# Fitting a minibinder to the β-sheet of a YlxP-like protein

A serine stands out on the β-sheet of this bacterial YlxP-like protein, offering its hydroxyl beside a surface rich in valine, isoleucine and alanine. An 87-residue helical minibinder is modelled against that surface. Every structure and every verdict on binding here comes from computation rather than measurement.

Target sequence: MVVGILTVKLGIPGARSLKEKRKVVRSVKDRVKAKFNASIAEVANHDLHQTATLGVSVVSADAPHADSQLQKILSLINETALVSHVSTELLNINER

Starting binder: HASPEEKEELQKKLGLLFLRLETLMRLDPAVAGIKFPDVDADADPDYDYDGARAFLDEVDAKGNPALRALARRTKRQVDRVEAAANQ

Here is the predicted structure of the unmutated complex.
Amino acid sequence: MVVGILTVKLGIPGARSLKEKRKVVRSVKDRVKAKFNASIAEVANHDLHQTATLGVSVVSADAPHADSQLQKILSLINETALVSHVSTELLNINER
Amino acid sequence: HASPEEKEELQKKLGLLFLRLETLMRLDPAVAGIKFPDVDADADPDYDYDGARAFLDEVDAKGNPALRALARRTKRQVDRVEAAANQ
Repeated sequence: MVVGILTVKLGIPGARSLKEKRKVVRSVKDRVKAKFNASIAEVANHDLHQTATLGVSVVSADAPHADSQLQKILSLINETALVSHVSTELLNINER
Repeated sequence: HASPEEKEELQKKLGLLFLRLETLMRLDPAVAGIKFPDVDADADPDYDYDGARAFLDEVDAKGNPALRALARRTKRQVDRVEAAANQ
């Protein structure tokens, strides 16, 4: 079992308030949750109007599938907002 | 004392640990009844650190070995974030 973690920093240049930013962030979260069995939340830059840092977590049987899911999720996010500062991490969950 | 950048990094690490925890909790029916806290609220200056620790203690009590280890690690990160916020 592998957990995949994606951290992505978004630019939201049209947002003029935290309310407008949160609307865009919610839209991204809803789109990801609709297509993927993933956990997603804003994990940094909560007080900035035009920047959001999102975290995404998936679980998969193996590393290639986890990485493939993260790349598809990143592609979906990139359709919605300006993506910068991307990192991924794959972690083995070895219970036995 | 932690700089603003260091505080943000500690908060980001905590958020990512909660996301891992949520992902793993979906795999363990023994923790299905435990209410997962709002992750976005953990960036709030008035964040309920005691509530977060109580949640993590419940996961540590009921979860599989991977969940229990992650809950303990996450609890240590809660302590670090709280310490940095109270400096």

The binder's first helix lies across the sheet, with Glu22 and Arg26 hydrogen-bonding to that serine, target Ser39. From the second helix, Asp40 forms a salt bridge with target Lys29. Each trial alters the working design, meaning the best binder so far, and is judged against it.

## 1. L27F

Predicted affinity after L27F stands below that of the working design. Binder Leu27, on the first helix, rests against target Met1 and Val59. The variant cannot be placed reliably, so it is only an inference that the ring is too bulky there. Leucine stays.

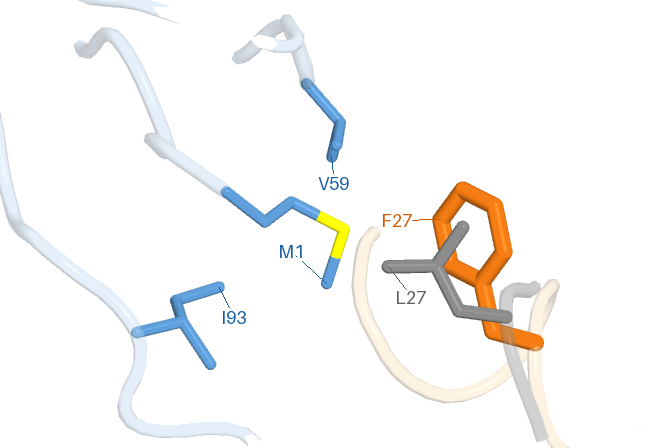
L27F beside target Met1, Val59 and Ile93, with the old side chain gray, the new one orange and target residues blue. These views use one predicted model apiece and draw its polar contacts as dashes; the description keeps to bonds found in a majority of the models.

## 2. R26Y

Under R26Y, modelled binding is worse. Binder Arg26 hydrogen-bonds to target Ser39 and the backbone of Asn37. No trustworthy model of the variant complex emerges, but tyrosine probably cannot match arginine's flexible reach and multiple donors. Arg26 is retained.

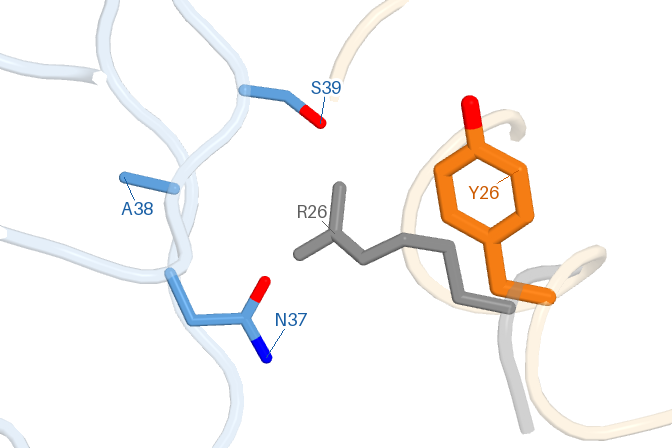
R26Y with target Asn37, Ala38 and Ser39.

## 3. R20I

What R20I produces is tighter predicted binding. On the first helix, Arg20 lies against target Ile5 and Leu91, whereas isoleucine meets Val3 and Ile5. Taking a charge off this hydrophobic patch plausibly helps.

Elsewhere, binder Leu19 gains target Val56 and Ser57, and binder Asp42 hydrogen-bonds to target His46. Binder Glu22 and Val39 let go of target Ser39 and Ala41, respectively. R20I joins the working design.

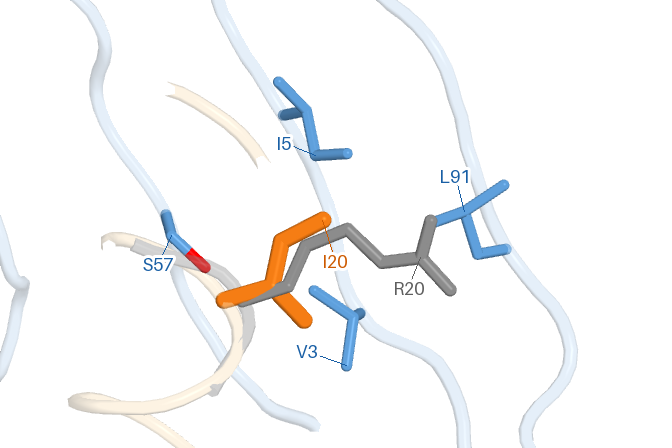
R20I among target Val3, Ile5, Ser57 and Leu91.

## 4. E8L and L27I

Were the binder to take on E8L and L27I, we would expect essentially the same binding. Early in the first helix, Leu8 trades glutamate's hydrogen bond to target Asn45 for contact with Ala44. Binder Ile27 touches target Met1 and Val59, where leucine currently reaches only the latter. The changes may be neutral or may cancel, and neither is kept.

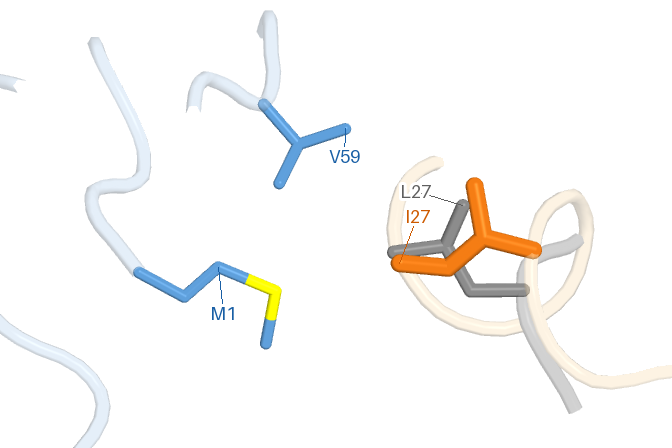
L27I next to target Met1 and Val59.

## 5. Q11W

Should the binder carry Q11W, its affinity is predicted to hold steady. Gln11, on the first helix, only grazes target Val43, and the much larger tryptophan does no more. The position seems peripheral, and the change is set aside.

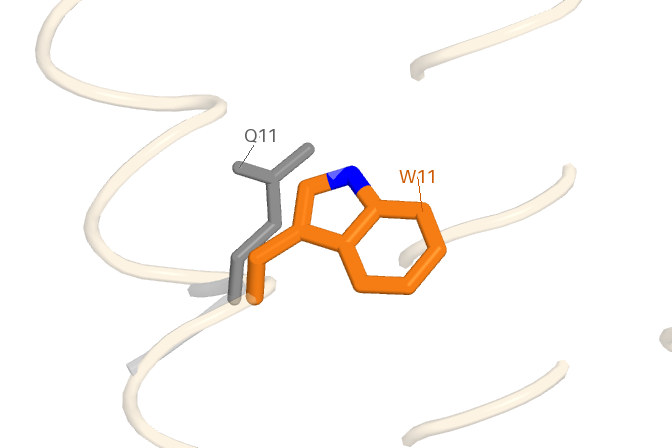
Q11W, with no target residue near enough to show.

## 6. D42L

With D42L, the binder ranks far above the working design in predicted affinity. Asp42, on the second helix, touches and hydrogen-bonds to target His46, yet leucine makes no lasting target contact. Meanwhile binder Glu22 regains target Ser39, and binder Leu19 shifts from target Val56 and Ser57 to Ala41.

The local contacts do not explain so large a gain. Perhaps losing the carboxylate lets the binder seat itself better. D42L is carried forward.

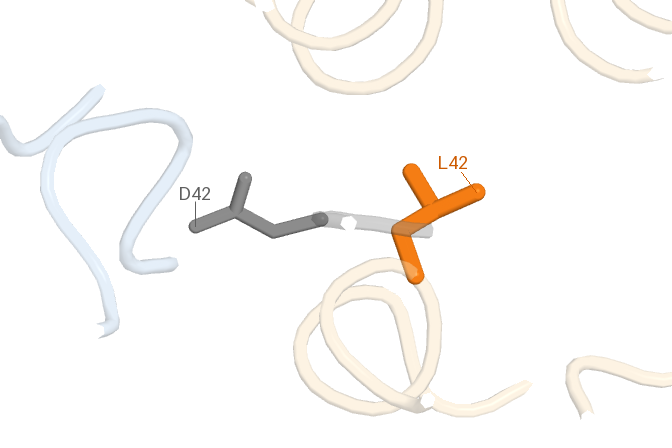
D42L, with the old binder superimposed on the new pose and no target residue close enough to draw.

## 7. A43S and P65Y

Computed affinity after A43S and P65Y is about level with that of the working design. On the second helix, Ser43 leans on target His46 as alanine does. On the fourth, Tyr65 reaches target Arg96, where proline has no stable partner. The added contact brings no evident benefit, and both changes are dropped.

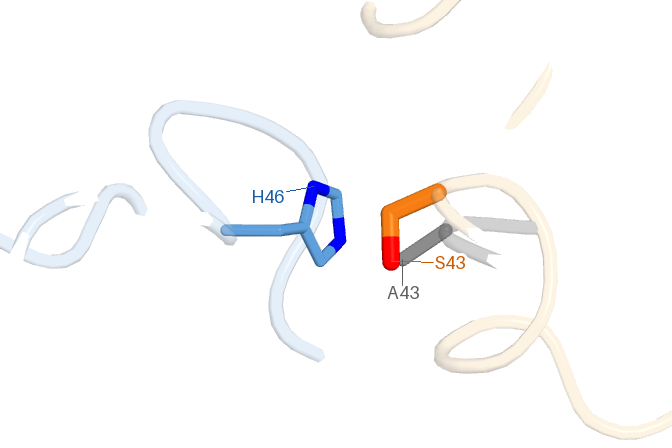
A43S against target His46.

## 8. Q11R and T23A

Under Q11R and T23A, predicted binding is essentially unaffected. Binder Arg11, like glutamine, just brushes target Val43. Thr23, on the first helix, hydrogen-bonds to target Ser39 and Ser57 and sits against Val58 and Val59, all of which alanine merely skims.

New hydrogen bonds may compensate, from the binder's Leu19 backbone to target Ser57 and from binder Arg26 to the target's Ala38 backbone. The working design is unchanged.

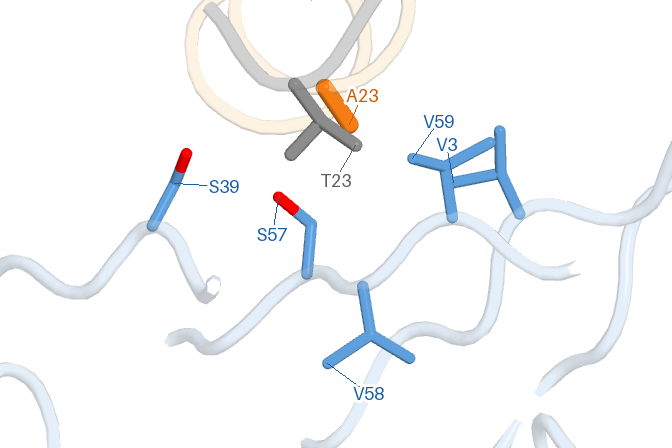
T23A facing target Val3, Ser39, Ser57, Val58 and Val59.

## 9. K12D and L24F

What K12D and L24F produce is much weaker predicted binding. Along the first helix, Lys12 lies over target Val43 and Ala44, and Leu24 over target Val3 and Ile93. The variant has no dependable pose. Aspartate lacks lysine's long aliphatic stem and phenylalanine may crowd the sheet, but their effects cannot be separated. Both are rejected.

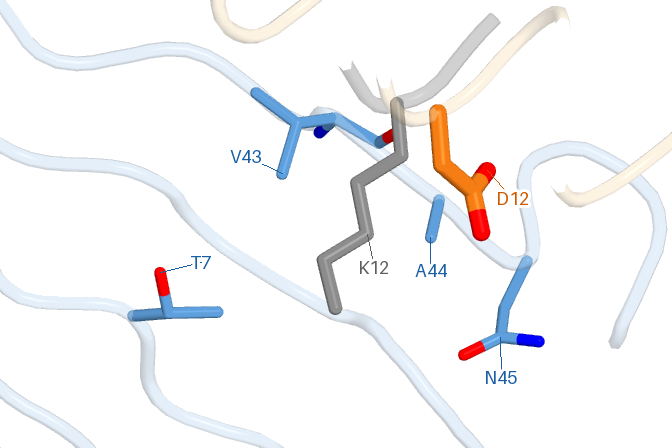
K12D near target Thr7, Val43, Ala44 and Asn45.

## 10. T23F

Were the binder to take on T23F, the expected result would be a large loss of binding. Binder Thr23 fits closely against target Ser39, Ser57, Val58 and Val59, and with phenylalanine the complex cannot be modelled with confidence. Since alanine is tolerated alongside Q11R, lack of room is a likelier cause than lost hydrogen bonds. Threonine remains.

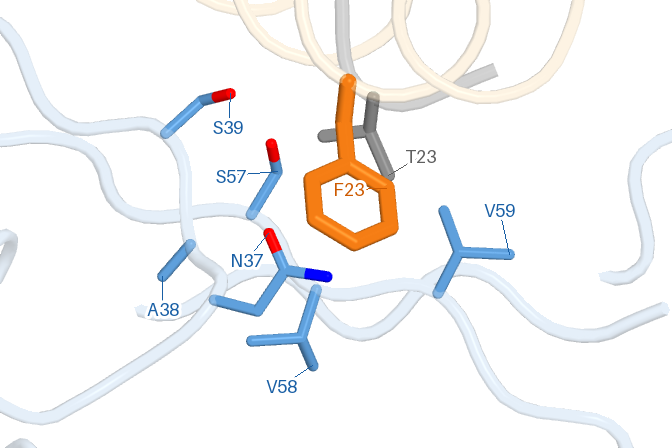
T23F with target Asn37, Ala38, Ser39, Ser57, Val58 and Val59.

## 11. A66I

Should the binder carry A66I, its computed affinity stays about where it is. On the fourth helix, Ala66 hardly reaches target Ile93 and Glu95, while isoleucine settles against both. Extra contact near the target's C-terminus appears to count for little, and alanine is kept.

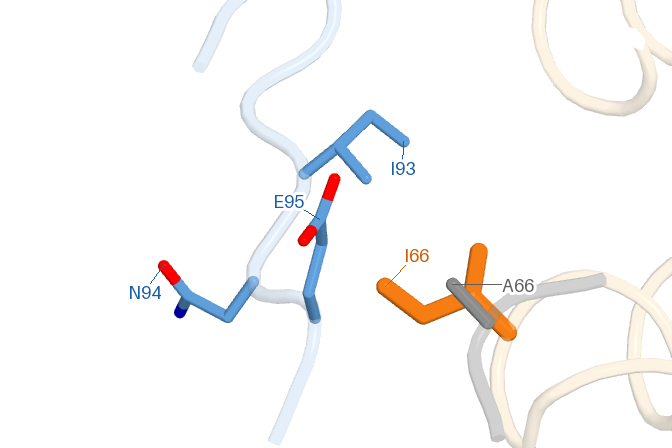
A66I alongside target Ile93, Asn94 and Glu95.

## 12. L27V

With L27V, the binder is predicted to rank alongside the working design. Valine keeps leucine's contact with target Met1 but loses Val59, while binder Arg26 picks up a hydrogen bond to the target's Ala38 backbone. A smaller aliphatic residue seems acceptable here, but it is not adopted.

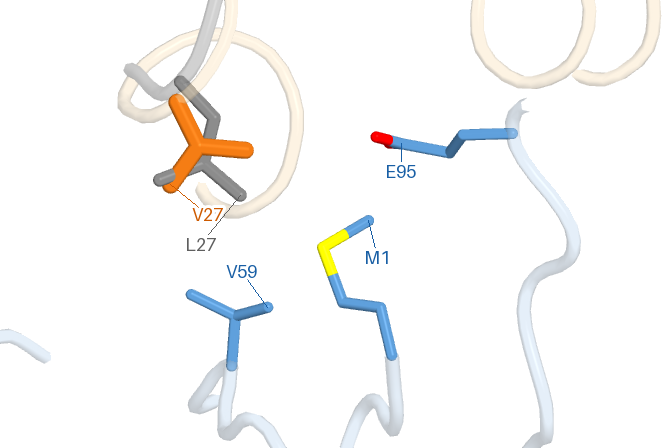
L27V near target Met1, Val59 and Glu95.

## 13. Q11S

Modelled affinity after Q11S roughly matches that of the working design. Serine makes the same glancing approach to target Val43 as glutamine and tryptophan, suggesting that size matters little here. The change is not kept.

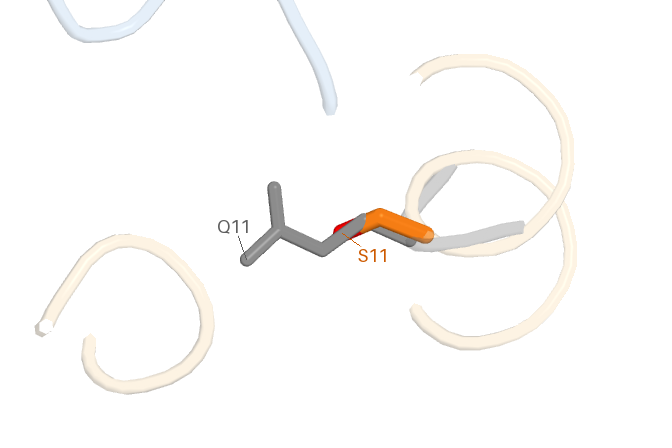
Q11S, with no target residue within drawing distance.

## 14. K12E and L27M

Under K12E and L27M, computed binding is worse. Binder Glu12 preserves lysine's contacts with target Val43 and Ala44, while binder Met27 holds target Val59 but loses Met1. Both trials with an acid at binder position 12 fare poorly, which hints at a charge effect, though each includes another change. The pair is discarded.

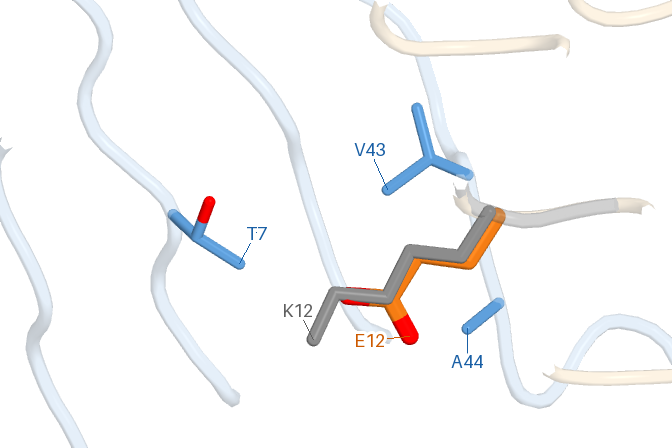
K12E beside target Thr7, Val43 and Ala44.

## 15. V39A

V39A produces weaker predicted binding. Val39, on the second helix, nestles against target Ala41, which alanine can scarcely reach. Removing the methyl branches probably leaves a gap in the hydrophobic packing. Valine stays.

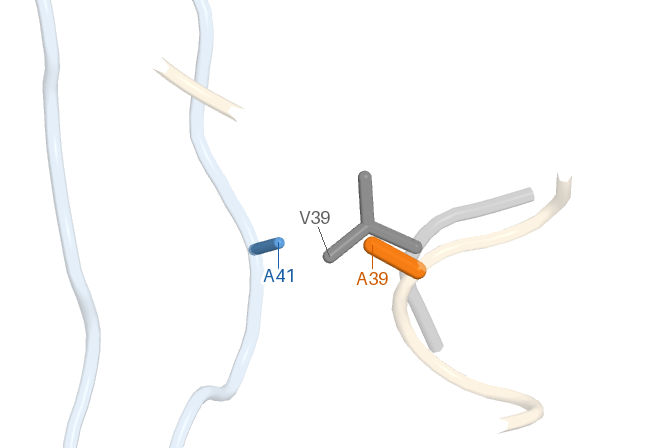
V39A opposite target Ala41.

## 16. Q11R and A43G

Were the binder to take on Q11R and A43G, predicted binding would improve. Binder Arg11 is as marginal to target Val43 as glutamine, and binder Gly43 gives up most of alanine's contact with target His46. These contacts do not account for the gain, and neither change is tested alone. Both enter the working design.

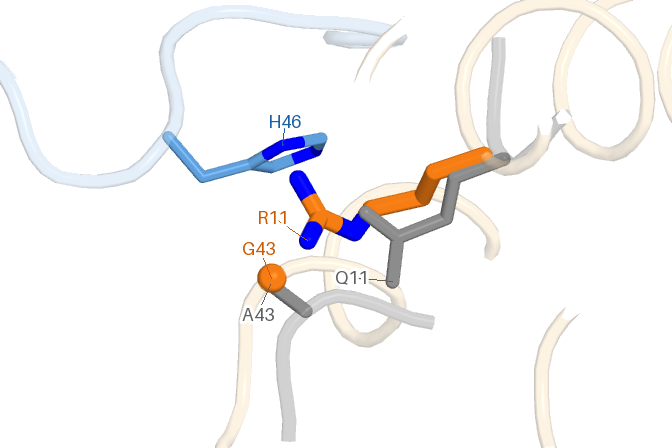
A43G and Q11R, shown with target His46.

## 17. I20Q

Should the binder carry I20Q, its affinity is expected to hold steady. Glutamine keeps isoleucine's contact with target Ile5 but loses Val3, and binder Leu19 slips off target Ala41. That a neutral polar residue serves about as well suggests R20I helps mainly by removing arginine's charge or length. Ile20 is retained.

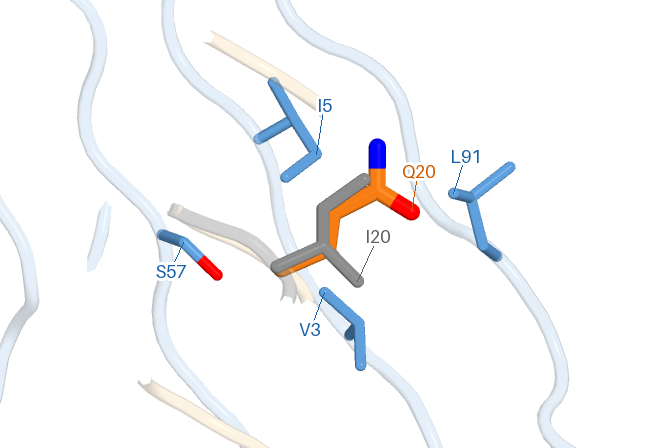
I20Q among target Val3, Ile5, Ser57 and Leu91.

## The final design

The best design comes from trial 16. It carries Q11R, R20I, D42L and A43G, has a confidently modelled interface, and is predicted to bind far better than the start.

Final binder: HASPEEKEELRKKLGLLFLILETLMRLDPAVAGIKFPDVDALGDPDYDYDGARAFLDEVDAKGNPALRALARRTKRQVDRVEAAANQ

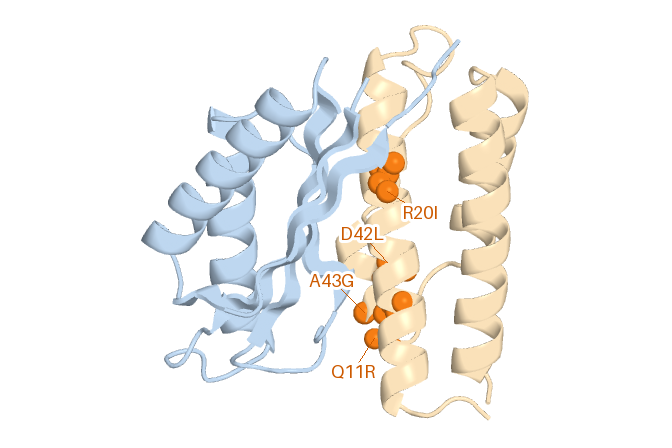
The final complex, with the target pale blue, the binder pale orange and side chains that differ from the start as orange spheres.

## What this target wants

The predictions favor a helix that lays aliphatic side chains across the sheet. Binder Lys12 and Leu16 cover target Val43, and binder Leu19 sits over target Ser39, Ile40, Ala41 and Gly55. Binder Ile20 and Leu24 meet target Val3, while binder Leu27 covers target Met1 and Val59. On the second helix, position 39 does better with valine than alanine against target Ala41.

Polar contacts border this core. Binder Glu22, Thr23 and Arg26 converge on target Ser39, and binder Asp40 engages target Lys29 and the Glu42 backbone, although neither of these binder acids is varied.

On the binder, the predictions favor a small residue at 23, an uncharged one at 20, arginine at 26 and a branched aliphatic at 27. They strongly prefer leucine to aspartate at 42, even without a direct contact, and support Arg11 with Gly43 as a pair. They argue against aromatic rings at 23, 26 and 27 and, less certainly, against a ring at 24 or an acid at 12. Added contacts from the fourth helix bring no predicted gain.